Student: The target is a phage metallopeptidase domain-containing protein.

Target sequence: MSRKNKLPPDTYGRLEALGLKWFTASPYPYFIVCFDPEDEGMVAKLAECFPDWNRDKPIQQGVAIEYHAADVKLVFVGVRRNKHWRTTIVHEITHVKNYIGDTLGIEWDPNNDEPEAYFVGWLFNMMEQTFGDLGYGKKP

Starting minibinder: MQEEFEEFKERVQRAFFRNRDITHNYDRMSREERRIALRQHKAVLEELIAMAEELFEGAAKTGELDENELWQLKIAYHQLLAFRQRAERLLRQ

Computed backbone of the complex, before any changes:
Amino acid sequence: MSRKNKLPPDTYGRLEALGLKWFTASPYPYFIVCFDPEDEGMVAKLAECFPDWNRDKPIQQGVAIEYHAADVKLVFVGVRRNKHWRTTIVHEITHVKNYIGDTLGIEWDPNNDEPEAYFVGWLFNMMEQTFGDLGYGKKP
Amino acid sequence: MQEEFEEFKERVQRAFFRNRDITHNYDRMSREERRIALRQHKAVLEELIAMAEELFEGAAKTGELDENELWQLKIAYHQLLAFRQRAERLLRQ
Repeated sequence: MSRKNKLPPDTYGRLEALGLKWFTASPYPYFIVCFDPEDEGMVAKLAECFPDWNRDKPIQQGVAIEYHAADVKLVFVGVRRNKHWRTTIVHEITHVKNYIGDTLGIEWDPNNDEPEAYFVGWLFNMMEQTFGDLGYGKKP
Repeated sequence: MQEEFEEFKERVQRAFFRNRDITHNYDRMSREERRIALRQHKAVLEELIAMAEELFEGAAKTGELDENELWQLKIAYHQLLAFRQRAERLLRQ
């Protein structure tokens, strides 16, 4: 069984129906879902499919929104499609890392920061790929 | 070696949940409960740290883990070391 099959079937079906791109935050038991916050149709469908989704958060250049269900932890990461999208990814990674840490009881320690350093670097690589698959960085 | 790596990842995930449970319940636990939980956690962490070191060695010999898998192994290894260090510190209190 692949690591993708750890999503509950209902959640997997909802993500697939929306055509969203996502990846597992391995080794941490979290899923990262990437979306375009300027796609108002997608945002509306997200809110319908995930009714506990906190829509009150302001969306400046990006947003990171936790979603906790009975047996799944998600973070929805939205990044505006502009020339600074990679910088926005770095900003949102700080929130993602801290959300995961808070939920799992991990205190990111500045005197023992290798786990954080490797995880942040890996998150950037995965998010850059995932948003790239959504067409970010391509010429209009 | 893929089978061993997948088993390792599953065991690491359970260790993350155990760390979460200890951390979130810590203030409600008695001193004895804390020591028992931390000692059990540390024992599991030692096993997983050794397993990670064997996986690094096996990967170096065989080349069977790709770059992403090696990256995941590095994250897990260093997180396990951090958990062990914290557990040791708490046990000394």

Tutor: Every structure and outcome here is a computed prediction, not a laboratory measurement.

Student: The first variant changes binder tryptophan 71 to glycine, histidine 78 to glutamate and glutamine 79 to leucine. Trp71 hydrogen-bonds to the target's Tyr118 backbone and lies against its Gly121, Trp122 and Asn125. His78 touches target Glu114, Pro115 and Tyr118, and Gln79 hydrogen-bonds to target Tyr28. What happens?

Tutor: It is predicted to be strongly deleterious. Gly71 only grazes target Trp122, Glu78 loses target Glu114, and Leu79 reaches target Trp108 but forfeits the hydrogen bond. Lost ring packing and repulsion between the glutamates may both contribute.

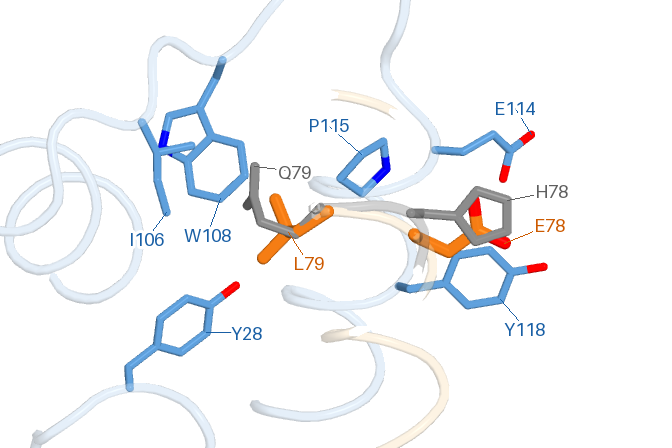
Glutamine 79 to leucine and histidine 78 to glutamate, old side chains gray and new ones orange, with target Tyr28, Trp108, Glu114 and Tyr118 in blue. In every panel, a dashed line is a polar contact in that particular model; some don't hold up in repeat predictions, and the text doesn't count them.

Student: What about glutamine 13 to histidine, phenylalanine 17 to tyrosine and asparagine 68 to serine? The first two rest on target Pro29, and Asn68 hydrogen-bonds to target Trp122.

Tutor: These are predicted to be neutral, so the start remains the working design. His13 adds a hydrogen bond to the target's Pro27 backbone and Tyr17 reaches its Leu104, while Ser68 loses the bond to its Trp122. Gains and losses may cancel.

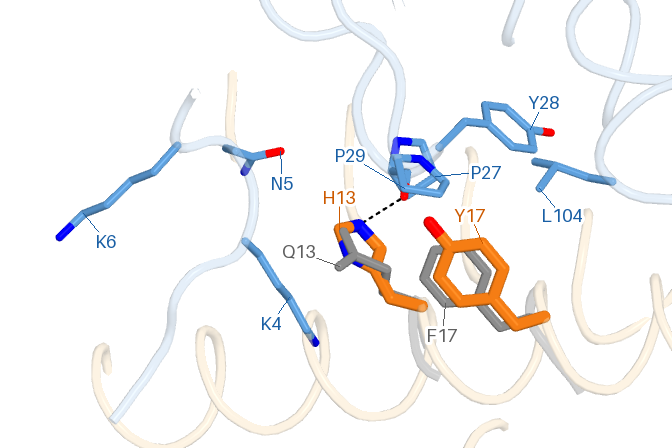
Glutamine 13 to histidine and phenylalanine 17 to tyrosine, near target Pro27, Pro29 and Leu104.

Student: Suppose phenylalanine 17 to tyrosine comes with phenylalanine 16 to histidine and glutamate 57 to aspartate. Phe16 sits against target Pro27 and Tyr28, while Glu57 makes no lasting contact.

Tutor: That is predicted to diminish binding sharply. His16 touches target Tyr28, Leu104 and Ile106, and binder Trp71 loses its hydrogen bond. Histidine is probably too polar for that greasy patch.

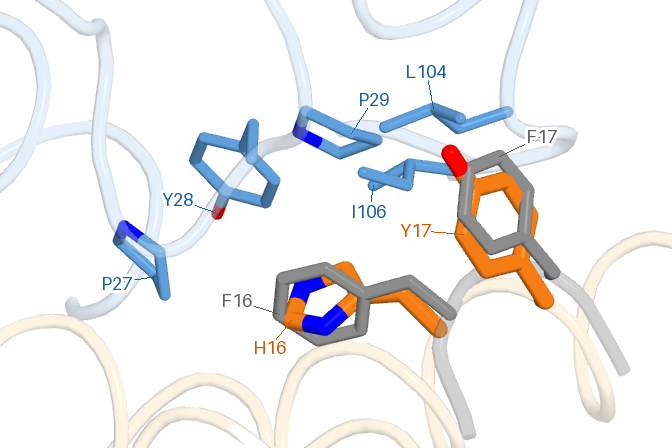
Phenylalanine 16 to histidine and phenylalanine 17 to tyrosine, with target Tyr28, Pro29, Leu104 and Ile106.

Student: And histidine 24 to threonine, tryptophan 71 to leucine and histidine 78 to aspartate? His24 hydrogen-bonds to the target's Asp102 backbone, and the other two flank its Tyr118.

Tutor: The combination is predicted to be very harmful. Thr24 loses touch with the target, Leu71 meets only its Tyr118 and Trp122, and Asp78 only its Pro115. The smaller side chains seem unable to span the surface the rings cover.

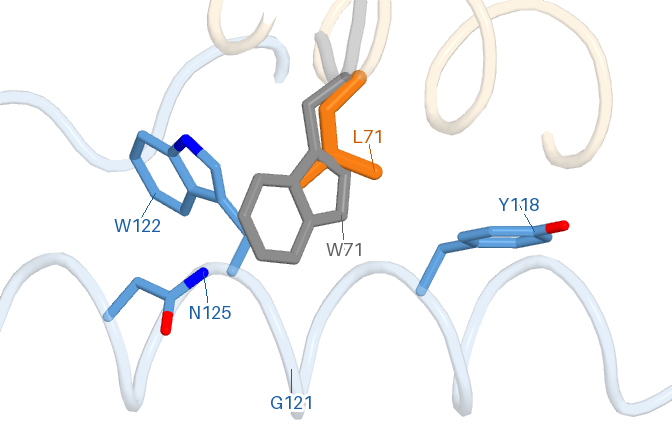
Tryptophan 71 to leucine, beside target Tyr118, Gly121, Trp122 and Asn125.

Student: How about tryptophan 71 to phenylalanine, histidine 78 to lysine and alanine 82 to tyrosine? The pair around target Tyr118 is joined by Ala82, which just brushes target Asn112 and Pro115.

Tutor: A strongly deleterious effect is predicted. Lys78 keeps histidine's partners and Tyr82 meets target Asp109 and Asn112, but Phe71 loses the hydrogen bond along with target Gly121 and Asn125. Tryptophan's larger ring and its NH donor may matter more than aromatic character alone.

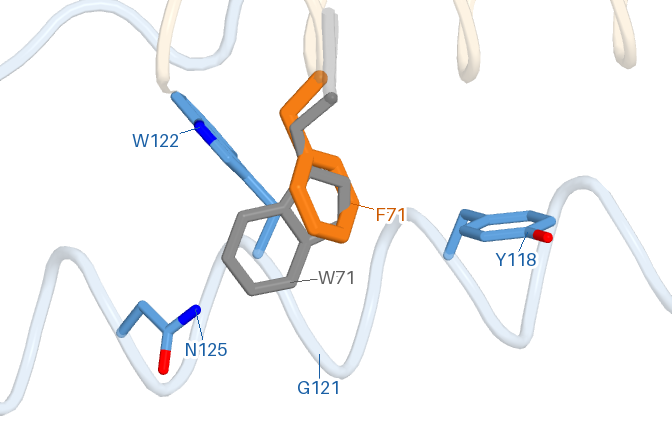
Tryptophan 71 to phenylalanine, with target Tyr118, Gly121, Trp122 and Asn125.

Student: Take glutamine 13 to leucine, isoleucine 75 to valine and alanine 76 to serine. Gln13 touches target Pro29, Ala76 touches target Pro27, and Ile75 nestles among target Pro27, Tyr28, Tyr118, Phe119 and Trp122.

Tutor: This is predicted to be harmful. Leu13 keeps its contact, but Val75 falls short of target Trp122 and Ser76 hardly meets target Pro27. Valine, one carbon smaller, probably underfills the aromatic pocket.

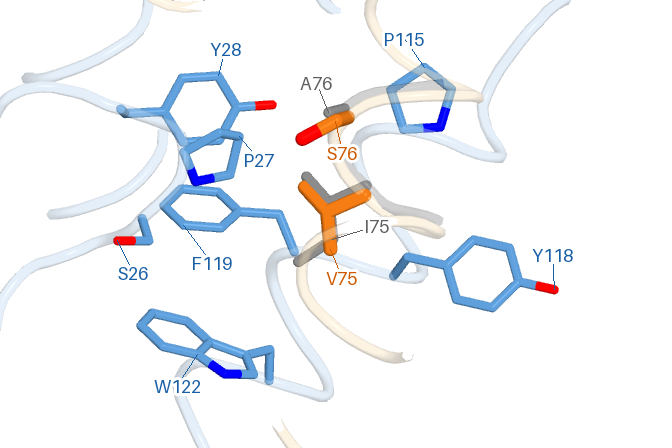
Isoleucine 75 to valine and alanine 76 to serine, among target Pro27, Tyr28, Phe119 and Trp122.

Student: What of glutamate 3 to alanine, glutamate 6 to alanine and phenylalanine 16 to leucine? Neither glutamate has a stable target contact, and Phe16 leans on target Pro27 and Tyr28.

Tutor: The variant is predicted to boost binding and becomes the working design. Leu16 keeps only target Tyr28, and binder Gln13 loses target Pro29, so the contacts don't explain the gain. Leucine may fit more comfortably, or the alanines may steady the helix.

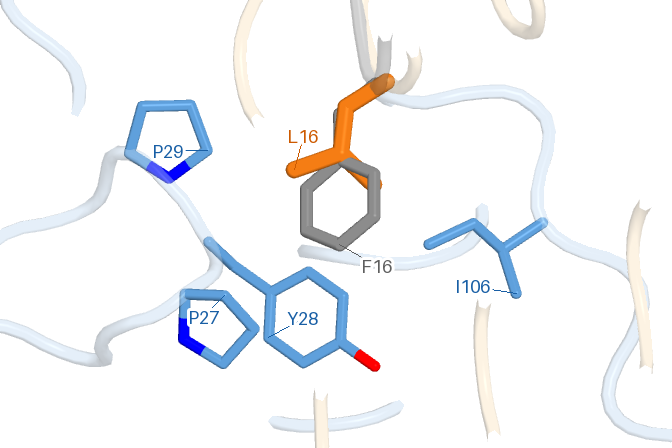
Phenylalanine 16 to leucine, near target Pro27, Tyr28, Pro29 and Ile106.

Student: Now glutamate 10 to phenylalanine, phenylalanine 17 to tyrosine and asparagine 19 to histidine? Glu10 has no regular target partner, Phe17 touches target Pro29, and Asn19 hydrogen-bonds to the target's Gly105 backbone.

Tutor: Together they are predicted to be beneficial, and all three join the working design. Phe10 makes no lasting contact, Tyr17 stays on target Pro29, and His19 keeps the hydrogen bond while also resting against target Gly105. That added packing may help, even though binder Arg86 loses a salt bridge to target Glu107 and binder Arg20 now lies near the like-charged target Lys73.

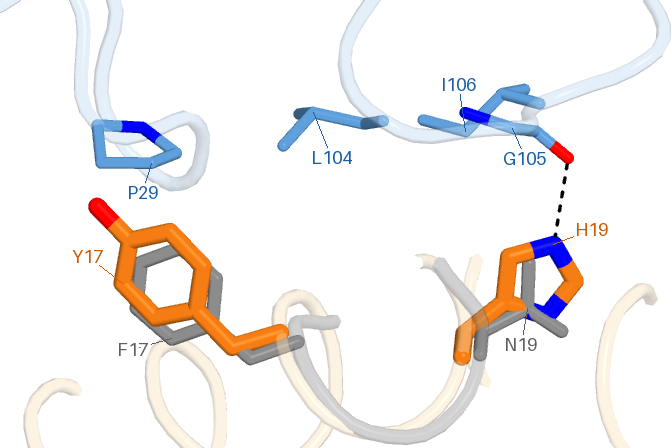
Asparagine 19 to histidine and phenylalanine 17 to tyrosine, with target Pro29, Leu104 and Gly105.

Student: What follows from arginine 20 to asparagine, tryptophan 71 to methionine and histidine 78 to phenylalanine? Arg20 lies along target Thr103 and Leu104, while Trp71 and His78 grip the target helix carrying Tyr118.

Tutor: They are predicted to diminish binding. Asn20 hydrogen-bonds to the target backbone at Thr103 and Gly105, and Phe78 keeps histidine's partners. Met71, however, lacks tryptophan's hydrogen bond and reach, which may outweigh relief from the like charges.

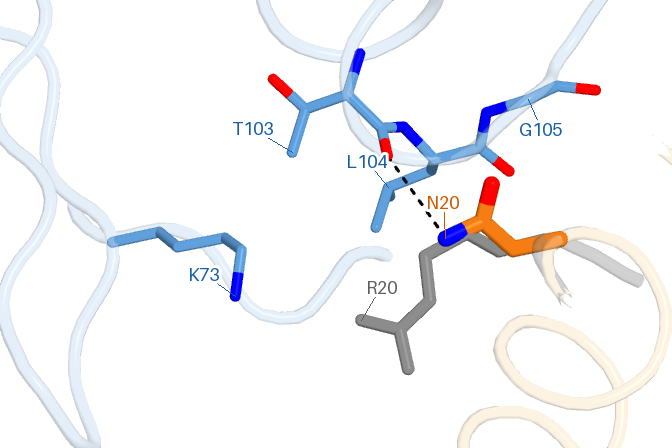
Arginine 20 to asparagine, beside target Lys73, Thr103, Leu104 and Gly105.

Student: Consider isoleucine 75 to leucine, histidine 78 to leucine and alanine 82 to asparagine. Ile75 fills the aromatic pocket, His78 meets target Glu114, Pro115 and Tyr118, and Ala82 skims target Asn112.

Tutor: The set is predicted to be deleterious. Asn82 gains a hydrogen bond to the target's Asn112 backbone and Leu78 holds the same neighbors, but Leu75 trades target Trp122 for Pro115. Valine also misses that tryptophan, suggesting isoleucine's shape suits the pocket.

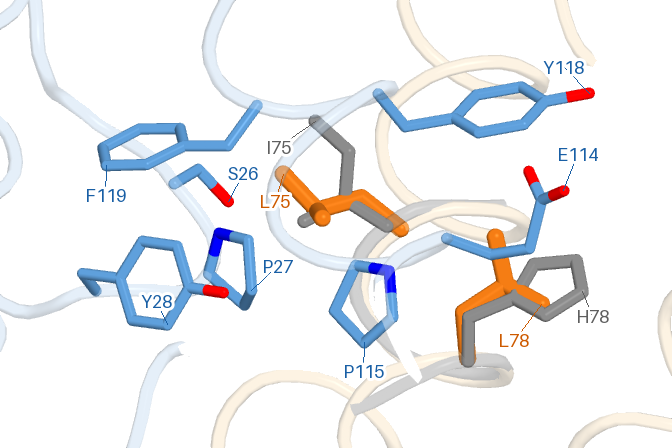
Isoleucine 75 to leucine and histidine 78 to leucine, among target Tyr28, Glu114, Pro115 and Tyr118.

Student: And leucine 16 to phenylalanine, histidine 19 to glutamate and arginine 20 to isoleucine? On the target, Leu16 touches Tyr28, His19 holds Gly105, and Arg20 covers Thr103 and Leu104.

Tutor: Predicted binding is greatly diminished. Phe16 regains target Pro27 and Ile20 meets target Pro29 and Leu104, but binder Glu19 and Thr23 both lose target Gly105. Charged glutamate cannot donate a hydrogen bond, which may loosen the hold on that loop.

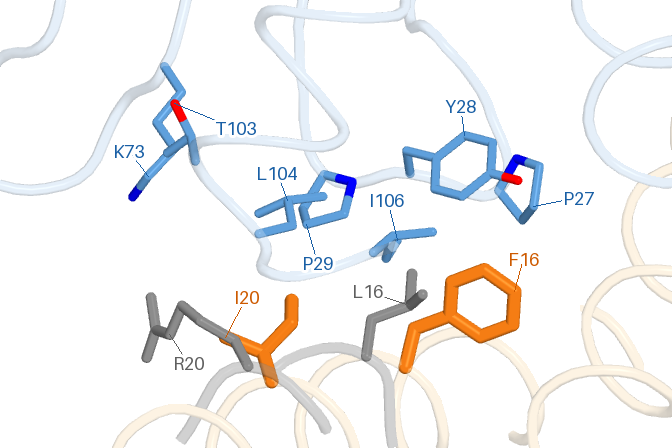
Leucine 16 to phenylalanine and arginine 20 to isoleucine, with target Pro27, Tyr28, Pro29 and Leu104.

Student: What if leucine 16 to phenylalanine, beside target Tyr28, comes with valine 12 to serine and alanine 76 to phenylalanine? Val12 grazes target Pro27, and Ala76 sits against it.

Tutor: That is predicted to be highly harmful. Ser12 makes no stable contact, and both new rings press on target Pro27. They may crowd it, and a restored salt bridge from binder Arg86 to target Glu107 doesn't compensate.

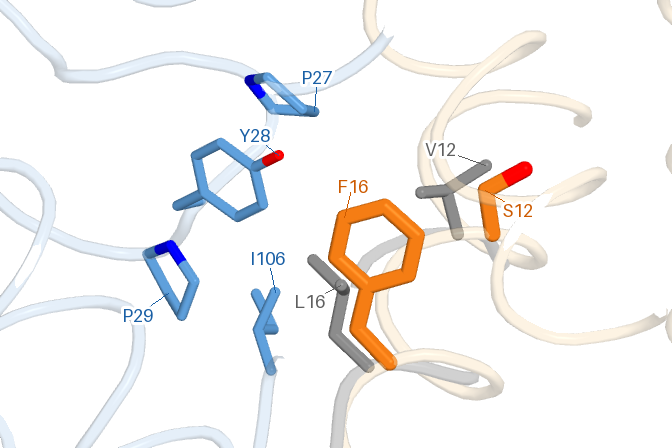
Leucine 16 to phenylalanine and valine 12 to serine, near target Pro27, Tyr28 and Pro29.

Student: How do phenylalanine 10 to arginine, leucine 16 to phenylalanine and histidine 19 to asparagine fare? Phe10 has no regular partner, Leu16 meets target Tyr28, and His19 target Gly105.

Tutor: They are predicted to be severely deleterious. Arg10 finds no partner either, Phe16 adds target Pro27, and Asn19 keeps the hydrogen bond without the packing. Binder Trp71 also loses its backbone bond. Since two earlier changes are undone, Leu16, His19 or both probably matter, though position 10 could contribute.

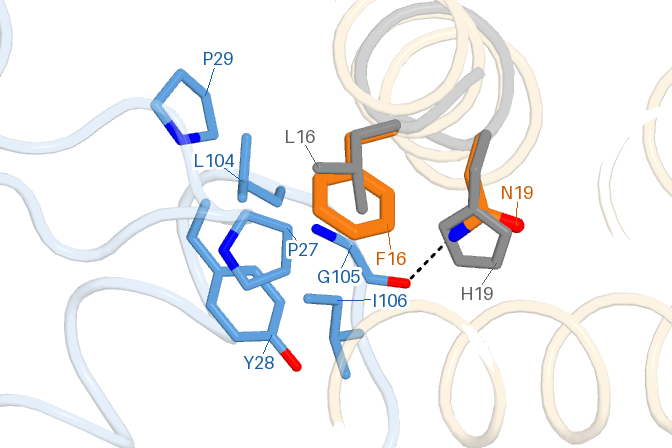
Leucine 16 to phenylalanine and histidine 19 to asparagine, with target Pro27, Tyr28 and Gly105.

Student: Next come leucine 16 to glutamate, arginine 20 to lysine and histidine 78 to phenylalanine. The old residues' target partners include Tyr28, Leu104 and Tyr118, respectively.

Tutor: This variant is predicted to diminish binding drastically, and it cannot be placed reliably on the target. With no contacts to read, I can only suspect the cost of burying Glu16's charge in a hydrophobic patch.

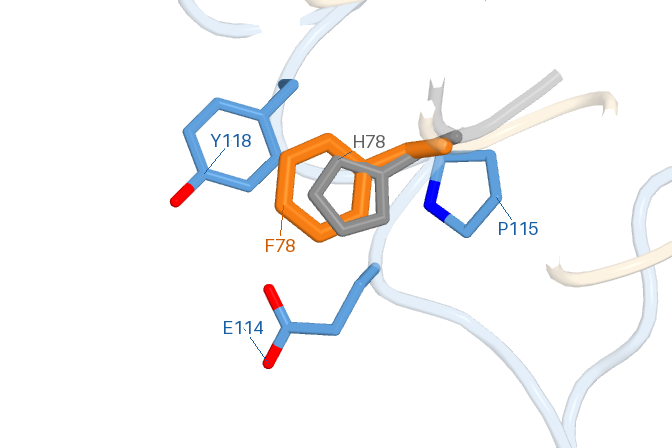
Histidine 78 to phenylalanine, with target Glu114, Pro115 and Tyr118.

Student: What about lysine 9 to tyrosine, histidine 19 to methionine and histidine 24 to tyrosine? Lys9 brushes target Ser26, His19 bonds to target Gly105, and His24 now only skims target Asp102, Thr103 and Gly105.

Tutor: The predicted effect is very harmful. Tyr9 reaches target Pro27, but neither Met19 nor Tyr24 settles on the target, and binder Thr23 slips off its Gly105. As with glutamate, losing the hydrogen bond at position 19 is a plausible cause.

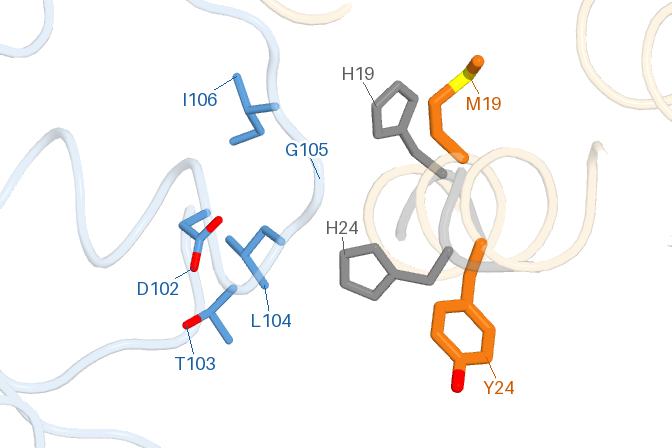
Histidine 19 to methionine and histidine 24 to tyrosine, near target Asp102, Thr103 and Gly105.

Student: And leucine 16 to valine, glutamine 72 to methionine and lysine 74 to alanine? Leu16 touches target Tyr28, Gln72 target Ser26 and Trp122, and Lys74 target Tyr118.

Tutor: These are predicted to be harmful. Val16 adds target Leu104 and Ala74 keeps its partner, but Met72 loses target Ser26. Binder His19 and Arg20 also shed some packing, so several small losses may add up.

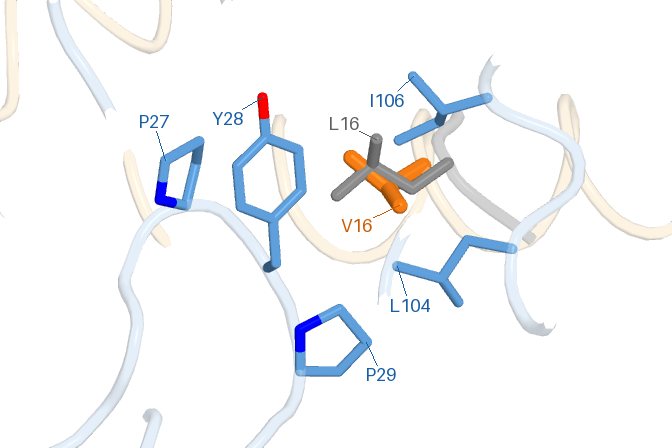
Leucine 16 to valine, beside target Tyr28, Leu104 and Ile106.

Student: What happens with lysine 9 to arginine, leucine 16 to arginine and isoleucine 75 to asparagine? Lys9 lightly meets target Ser26, while Leu16 and the pocket-filling Ile75 share target Tyr28.

Tutor: They are predicted to be strongly deleterious, and no trustworthy arrangement of the complex emerges. Charged and polar groups at positions 16 and 75 probably spoil the hydrophobic center of the interface.

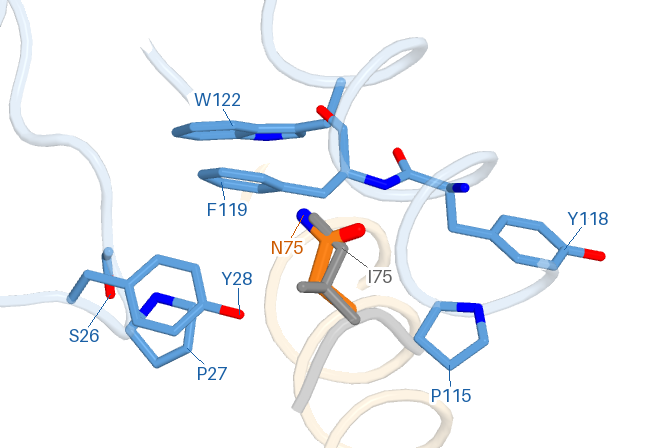
Isoleucine 75 to asparagine, among target Pro27, Tyr28, Tyr118, Phe119 and Trp122.

Student: Which design comes out best overall?

Tutor: The working design with glutamate 3 to alanine, glutamate 6 to alanine, glutamate 10 to phenylalanine, phenylalanine 16 to leucine, phenylalanine 17 to tyrosine and asparagine 19 to histidine. Together these are predicted to boost binding greatly over the start, with a confidently modelled interface.

Final sequence: MQAEFAEFKFRVQRALYRHRDITHNYDRMSREERRIALRQHKAVLEELIAMAEELFEGAAKTGELDENELWQLKIAYHQLLAFRQRAERLLRQ

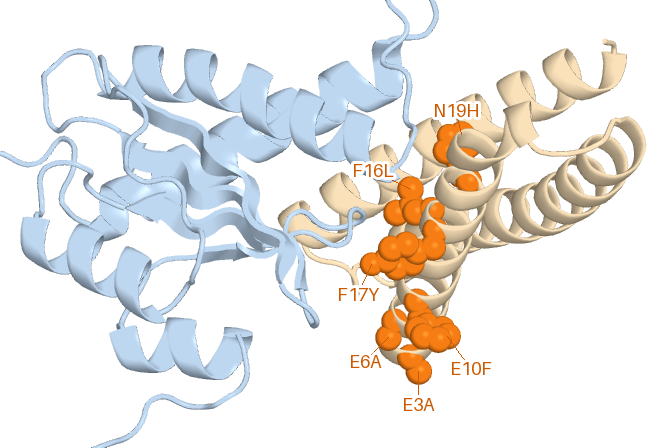
The final complex, with the target pale blue, the binder pale orange and side chains that differ from the start as orange spheres.

Student: So what does this target want from a binder?

Tutor: The changes come in groups, so each position's role is inferred. On the binder's third helix, the predictions favor Trp71 for broad packing and a backbone hydrogen bond, Ile75 in the aromatic pocket, a small Ala76 against target Pro27, His78 beside target Glu114, and Gln79 bonded to target Tyr28. On the first helix, they favor a medium-sized hydrophobic Leu16 against that same tyrosine, and His19 both bonding to and covering target Gly105. They disfavor smaller residues at 71, reshaping 75, bulk at 76, acids at 78, polar or charged groups at 16, and anything at 19 that gives up the backbone hydrogen bond.